Student: The target is a cytidyltransferase-like domain-containing protein from a Candidatus Pacearchaeota archaeon.

Target sequence: MLNSGINEIVGFTNGCFDVLHVGHLKLFQFIKENCDILIVGIDSDRRVKELKGDNRPVNCEKDRALMLESLVSVDRVYIFDSEDALTTLVKNVNPDLMVVGADYKDKRVIGSEHAKKLIFFEKINGYSTTKIMESASGG

Starting nanobody, numbered sequentially: QVQLVESGGGLVQAGGSLRLSCAASGISITILRMAWYRQDPGKQRALVARIFPVGIKSYDDSVKGRFTISRDNAKNTVHLQMNSLKPEDTAVYYCNAFDPVRGLDYWGQGTQVTVSS

Backbone model:
């Protein structure tokens, strides 16, 4: 019936988001419940390999972007390949709400100086790309 | 069984203030997006202000700096502080709640605000 308000609220999050699981979906739903537009930044394939090793990513960056863009909660996906690129992305998005995992509570959150509000999201135990990969290899 | 009950409307002179209240029953507002809408005769309801569960607020440009929306989850209430009122703020004001789990809107019955010159 009525649309969201005249001043659109922009949400942002970033991560690898390789093999999607319920924890990712709950994160995106939480953010989307608090914004009009959810923009997601994902690490490039090269950056994922540098951070997580040669066995990652399972899904290349174009496939990861397509999977996220197919979710009802996610409106735009951008790929970044460095900390500087992520900072520039967050600056250009200028989000009202940035959400990152709670494991970053005591760490620098790249680009957060360009967000109006920063929230730490508690991950749901039992869901991770690593755990999914370990289960699939038990054969 | 969900009810939203507005109060605090009335007649006020231009430049004055009013505080609208919305008391919710039958549902907790903690996870709800709460909003105030206004309706002019013969027109559709228009968004005035809203507040998201995490406390982010947004306003129609015409009321920015003059109106403040707030929520009190413990009392299950939402408020609209209306300052520097103008005759063009005259309308029926409605409390609205959006339940993201059910995908449902709830509406109050409205409260009249009349601003005299």
């Amino acid at each position: 019936m009525l649309n969201s308000g005249i001043n659109e609220i922009v949400g942002f999050t970033n991560g690898c988001f390789d093999v999607l699981h319920v924890g990712h979906l709950k994160l995106f739903q939480f953010i989307k419940e608090n914004c009009d537009i959810l923009i997601v930044g994902i690490d490039s394939d090269r950056r994922v390999k540098e951070l997580k090793g040669d066995n990652r990513p399972v899904n290349c960056e174009k496939d990861r972007a397509l999977m996220l863009e197919s979710l009802v909660s996610v409106d735009r996906v951008y790929i970044f390949d460095s900390e500087d690129a992520l900072t520039t992305l967050v600056k250009n998005v200028n989000p009202d709400l940035m959400v990152v995992g709670a494991d970053y509570k005591d760490k620098r959150v790249i680009g957060s100086e360009h967000a109006k509000k920063l929230i730490f999201f508690e991950k749901i135990n039992g869901y991770s790309t690593t755990k999914i990969m370990e289960s699939a290899s038990g054969g | 069984q969900v009810q939203l009950v507005e109060s605090g409307g009335g007649l006020v002179q231009a430049g004055g203030s009013l505080r609208l209240s919305c008391a919710a029953s039958g549902i907790s507002i903690t996870i709800l997006r709460m909003a105030w809408y206004r309706q002019d005769p013969g027109k559709q309801r228009a968004l005035v202000a809203r507040i998201f569960p995490v406390g982010i607020k947004s306003y129609d440009d015409s009321v920015k700096g003059r109106f403040t929306i707030s929520r009190d989850n413990a009392k299950n209430t939402v408020h609209l502080q209306m300052n520097s009122l103008k005759p063009e703020d005259t309308a029926v004001y409605y409390c609205n709640a959006f339940d993201p789990v059910r995908g449902l809107d709830y509406w109050g019955q409205g409260t009249q605000v009349t601003v005299s010159s």

Tutor: All structures and binding outcomes here are computed predictions, not experimental measurements.

Student: The first trial changes the binder's Phe52 to Trp and Ser58 to Leu. What happens?

Tutor: Predicted affinity decreases sharply. In the starting design, our baseline, both CDR2 residues rest against target Ile9, and Phe52 also meets target Asn34. The larger side chains may crowd this patch, but the variant cannot be placed reliably, so its contacts are unknown.

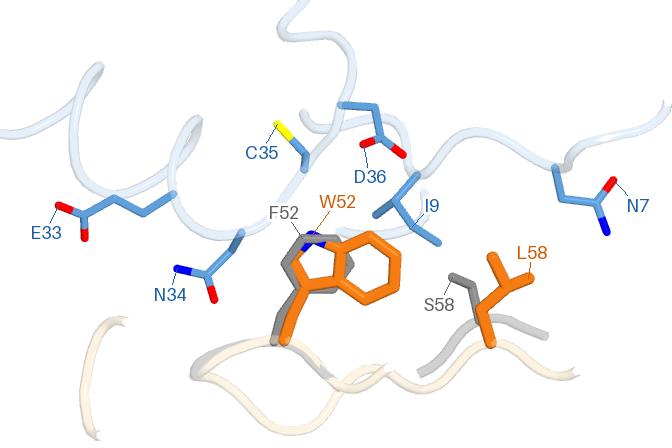
Phe52 to Trp and Ser58 to Leu near target Ile9 and Asn34, with old side chains gray, new ones orange and target residues blue. Throughout, dashed lines are the polar contacts of just the one model drawn; the description keeps to bonds found in a majority of the models.

Student: What about the binder's Arg50 to Gln and Val54 to Lys?

Tutor: The predicted effect is strongly negative, again with no dependable binding position. Arg50 forms a salt bridge with target Asp36 and a hydrogen bond to the backbone of target Asn7. Val54 nestles against the target's Phe30, Asn34 and Ile119. Removing one charge from its partner and putting another on a largely hydrophobic patch could both be costly.

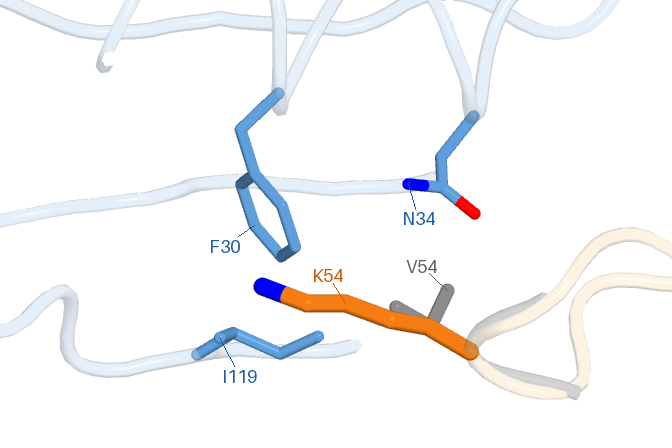
Val54 to Lys, overlaid on the earlier design's pose, with target Phe30, Asn34 and Ile119.

Student: And Pro53 to His with Ser58 to Val?

Tutor: They are predicted to impair binding severely. Pro53 only grazes target Glu33 and Asn34, so its rigid ring may matter more for shaping CDR2. Valine also replaces a small polar side chain beside target Ile9. The variant's placement is too uncertain to explain the loss.

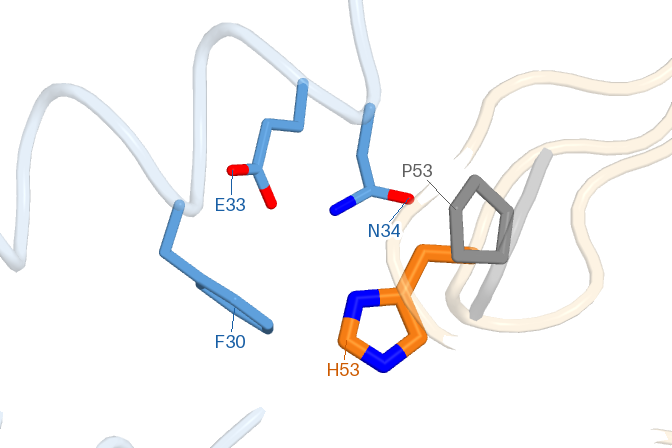
Pro53 to His with target Phe30, Glu33 and Asn34.

Student: What if Phe52 and Ile56 both change to Met?

Tutor: Predicted affinity decreases. Met52 keeps target Ile9 and Asn34 and adds Cys35. Ile56 lies against the target's Ile9, Leu97 and Lys117, whereas Met56 meets only Asp96 and Lys117. Binder Arg33 gains hydrogen bonds to the target backbone, but flexible methionines may fit this surface less snugly than a ring and a branched side chain.

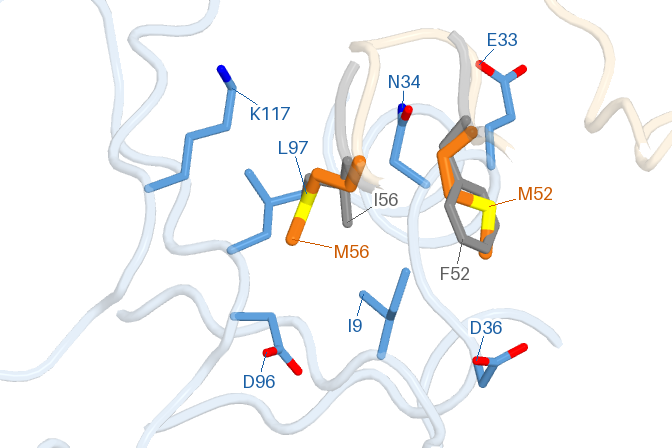
Phe52 to Met and Ile56 to Met with target Ile9, Asn34, Asp96, Leu97 and Lys117.

Student: How do Pro53 to Thr and Ser58 to Asp fare?

Tutor: Their predicted effect is negative. Thr53 gains hydrogen bonds to target Asn34, and Asp58 keeps the contact with target Ile9. The contacts don't explain the decline, though losing proline's rigidity or setting a charge against isoleucine might.

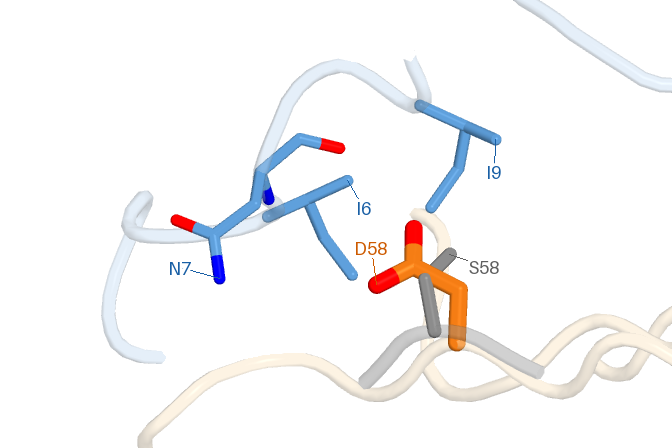
Ser58 to Asp with target Ile6, Asn7 and Ile9.

Student: Next come Val54 to Ile and, in CDR3, Asp105 to Asn.

Tutor: This pair is predicted to improve binding and becomes the baseline. Ile54 retains valine's contacts, including a backbone hydrogen bond to target Asn34, and its extra carbon brings target Leu97 within reach. Position 105 has no lasting target contact before or after. The binder also shifts: its Arg33 forms a salt bridge with target Asp36, its Phe52 reaches target Cys35, and its Pro100 leaves target Glu33. Neither substitution can take sole credit.

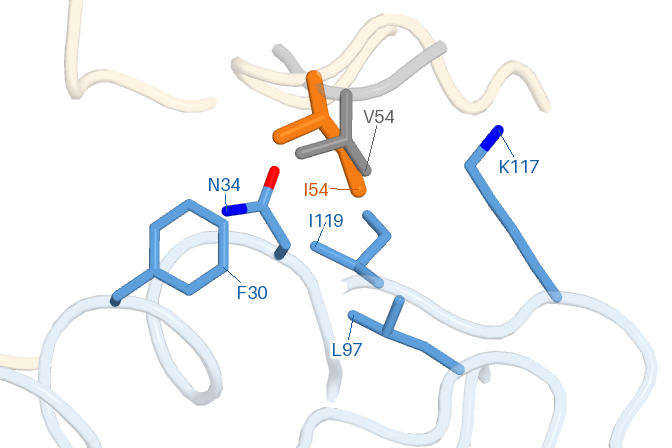
Val54 to Ile with target Phe30, Asn34, Leu97, Lys117 and Ile119.

Student: What do Phe52 to Arg and Pro100 to Thr do?

Tutor: Predicted affinity falls steeply. Arg52 forms a salt bridge with target Asp36 but loses Cys35, while Thr100 leans on target Glu33 where proline only brushed Lys32. The binder moves, and its Arg50 loses the hydrogen bond to target Asn7. A further positive charge near Asp36 may be a poor trade for the phenyl ring.

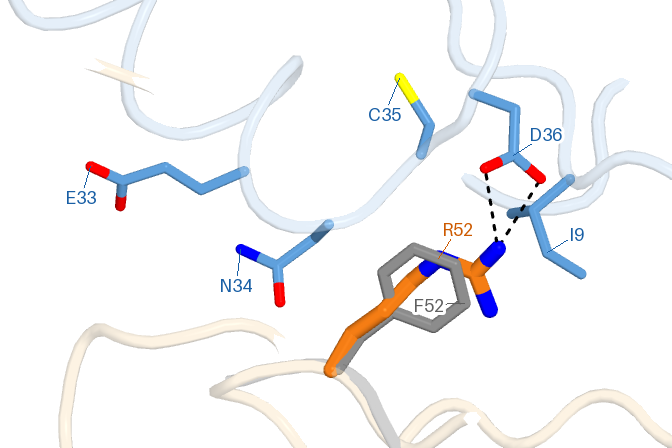
Phe52 to Arg with target Ile9, Asn34, Cys35 and Asp36.

Student: And Arg50 to Thr with Phe52 to Tyr?

Tutor: These are predicted to impair binding. Tyr52 keeps the ring's contacts and hydrogen-bonds to target Asp36, but short, neutral Thr50 loses both Asp36 and Asn7. The binder repositions, with its Ser58 and Tyr59 now bonding to target Asn7. Those bonds may not repay the lost salt bridge, so tyrosine itself could be harmless.

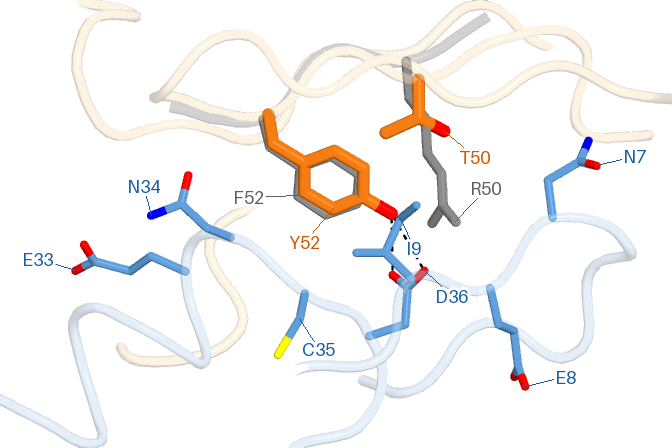
Phe52 to Tyr and Arg50 to Thr with target Asn7, Ile9, Asn34 and Asp36.

Student: What about Ile56 to Thr and Tyr59 to Glu?

Tutor: Predicted affinity is essentially unchanged, and the baseline stays. Here Ile56 touches only target Ile9, a contact that threonine, also branched, preserves. Position 59 skims target Ile6 either way, which suggests it asks little of its side chain.

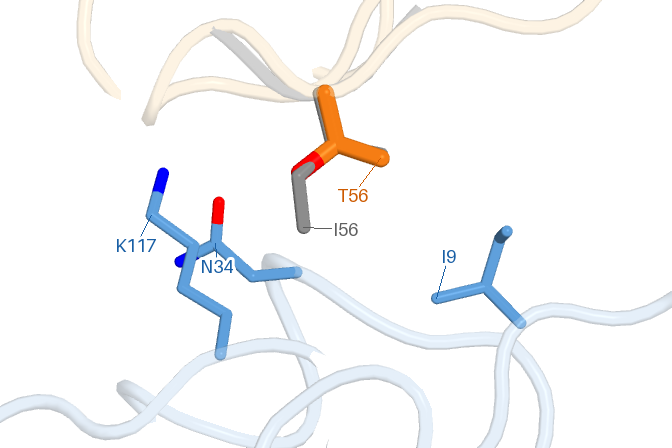
Ile56 to Thr with target Ile9, Asn34 and Lys117.

Student: In CDR3, what follows from Asp99 to His and Pro100 to Lys?

Tutor: Predicted affinity increases, and both are carried forward. Asp99 sits near target Glu33, negative against negative; His99 removes that likely repulsion and rests against the glutamate. Lys100 makes fuller contact with target Lys32, and the backbones of binder Lys100 and Val101 hydrogen-bond to Glu33. Unlike proline, lysine has a backbone NH to donate. Together these gains appear to outweigh binder Arg33 losing its bonds to target Cys35 and Asp36.

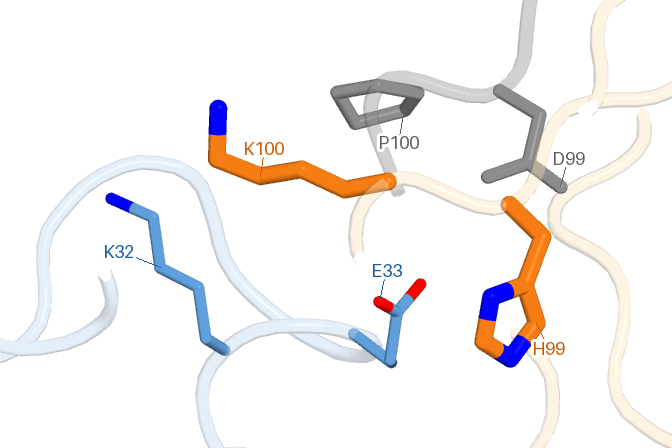
Pro100 to Lys and Asp99 to His with target Lys32 and Glu33.

Student: How about Ile54 to His with Tyr59 to Phe?

Tutor: The predicted effect is negative. Ile54 now lies among the target's Phe30, Asn34, Leu97 and Lys117. His54 keeps Phe30, reaches Ile119 and makes backbone hydrogen bonds to Asn34 and Lys117, but loses Leu97. Binder Lys100 also loses its bond to target Glu33. Phe59 remains peripheral, so a polar ring in a hydrophobic site is the likelier cause.

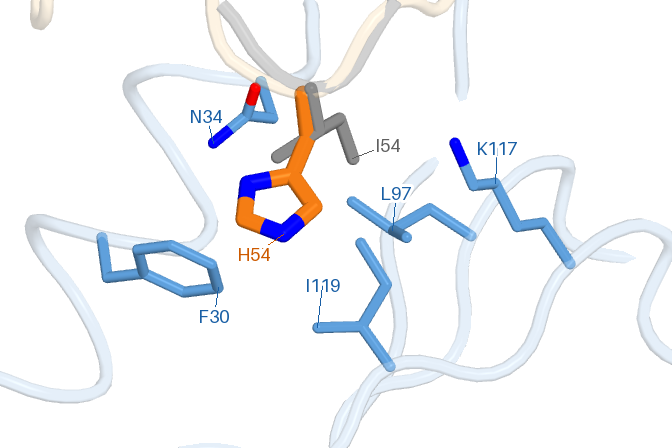
Ile54 to His with target Phe30, Asn34, Leu97, Lys117 and Ile119.

Student: And Pro53 to Arg with Ile54 to Leu?

Tutor: That combination is predicted to impair binding. Pro53 touches target Asn34, whereas Arg53 reaches Phe30 and forms a salt bridge with Glu33. Leu54 exchanges target Leu97 and Lys117 for Ile119. Both CDR3 backbone bonds to Glu33 disappear, perhaps because arginine competes for that glutamate.

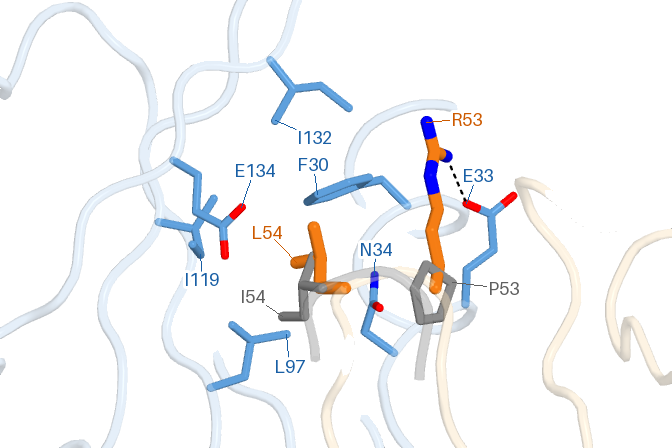
Ile54 to Leu and Pro53 to Arg with target Phe30, Glu33, Asn34, Leu97 and Ile119.

Student: What happens with Phe52 to His and Ile54 to Met?

Tutor: There is a large decrease in predicted affinity. His52 hydrogen-bonds to target Asp36 but lets go of Ile9. Met54 keeps most of isoleucine's partners, yet CDR3 again loses both backbone bonds to target Glu33. A smaller, polar ring probably covers Ile9 poorly, though methionine may share the blame.

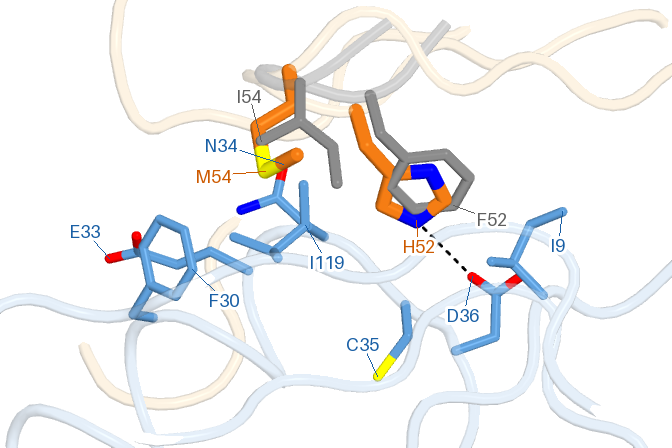
Ile54 to Met and Phe52 to His with target Ile9, Phe30, Asn34 and Asp36.

Student: What about Ile54 to Asn and Arg102 to Glu?

Tutor: They are predicted to impair binding greatly. Asn54 holds on to target Asn34 alone, giving up Phe30, Leu97 and Lys117, as one might expect when an amide replaces a hydrocarbon. Position 102 makes no stable contact with either side chain, although its charge reversal could act at a distance.

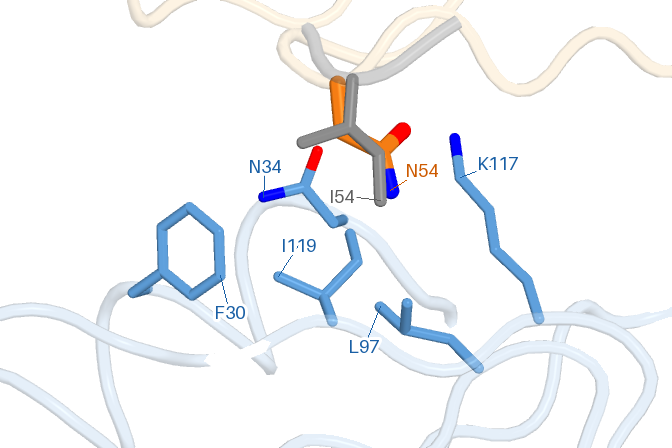
Ile54 to Asn with target Phe30, Asn34, Leu97, Lys117 and Ile119.

Student: And Phe52 to His with Ile54 to Val?

Tutor: The predicted effect is strongly negative. Val54 gives up only target Leu97. His52 hydrogen-bonds to the backbone of target Glu33 but loses Ile9 and Cys35. Both His52 variants lose Ile9 and fare badly, which points toward the histidine.

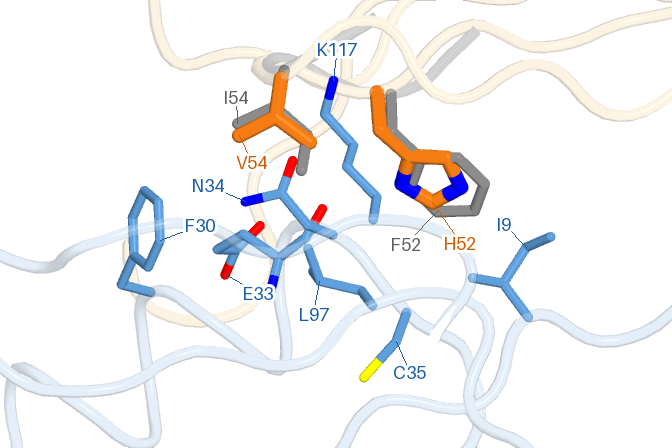
Ile54 to Val and Phe52 to His with target Ile9, Phe30, Glu33, Cys35 and Leu97.

Student: What do Phe52 to Lys and Val101 to Ile do?

Tutor: Predicted affinity drops sharply. Lys52 keeps phenylalanine's partners and adds a salt bridge to target Asp36, but a flexible, charged chain may cover them less well. Ile101 leaves the target's Gln29 and Glu33 for Lys32, Val72 and Ser73, and both CDR3 backbone bonds to Glu33 vanish. Either substitution could be responsible.

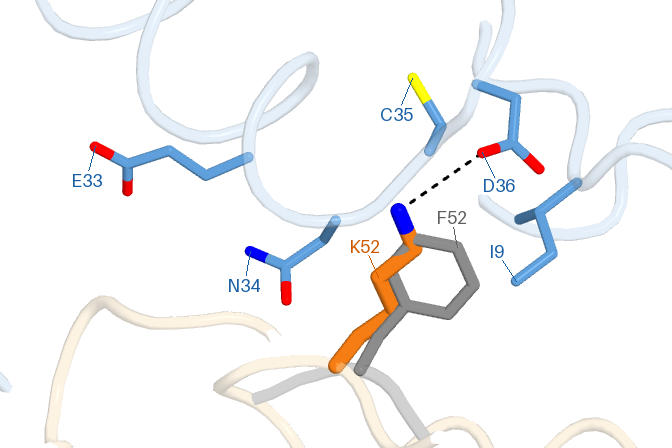
Phe52 to Lys with target Ile9, Asn34, Cys35 and Asp36.

Student: How do Ile54 to Val and Lys57 to Ile fare?

Tutor: They are predicted to improve binding, and both are kept. Val54 trades target Leu97 for Ile119 while retaining Phe30, Lys117 and the backbone bond to Asn34. Position 57 has no persistent target contact before or after, so the contacts don't clearly explain the gain. Valine evidently can suit position 54, which adds to the suspicion of His52 earlier.

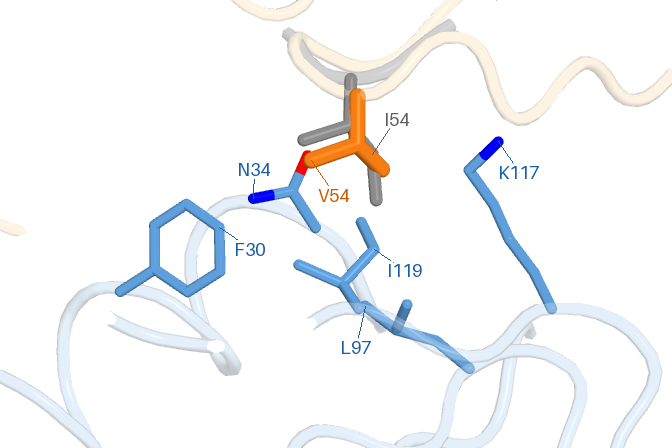
Ile54 to Val with target Phe30, Asn34, Leu97, Lys117 and Ile119.

Student: Which design is best overall?

Tutor: This last one, with a confidently modelled interface and predicted binding far better than the start's. It carries Lys57 to Ile, Asp99 to His, Pro100 to Lys and Asp105 to Asn, with position 54 back at valine.

Final sequence: QVQLVESGGGLVQAGGSLRLSCAASGISITILRMAWYRQDPGKQRALVARIFPVGIISYDDSVKGRFTISRDNAKNTVHLQMNSLKPEDTAVYYCNAFHKVRGLNYWGQGTQVTVSS

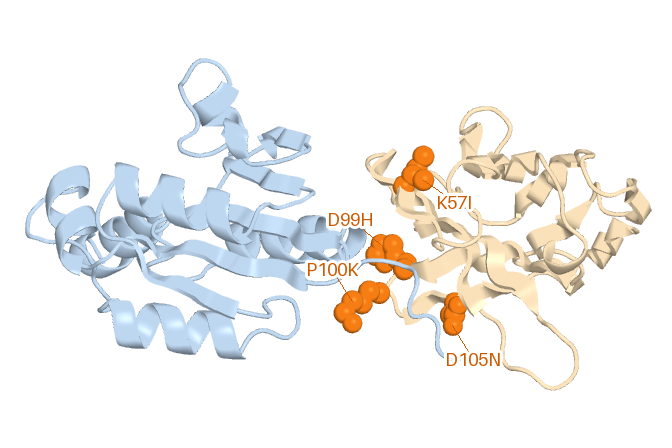
The final complex, with the target pale blue, the binder pale orange and side chains that differ from the start as orange spheres.

Student: So what does this target want from a binder?

Tutor: In CDR2, the predictions favor Arg50 for target Asp36 and Asn7, Phe52 across target Ile9, Asn34 and Cys35, and rigid Pro53. Position 54 suits a branched hydrophobic residue, valine or isoleucine, against target Phe30 and its neighbors. Ile56 covers target Ile9, Leu97 and Lys117, though threonine appears tolerated. In CDR3, they favor His99, Lys100 and Val101 gathered around target Glu33, with their hydrogen bonds intact.

They disfavor an acid beside Glu33, polar or charged side chains at 54, and replacing Arg50, Phe52, Pro53 or Ser58. Substitutions always came in pairs, so these preferences are inferences. Still, a new salt bridge or hydrogen bond repeatedly fails to raise predicted affinity when existing packing or bonds are lost along the way.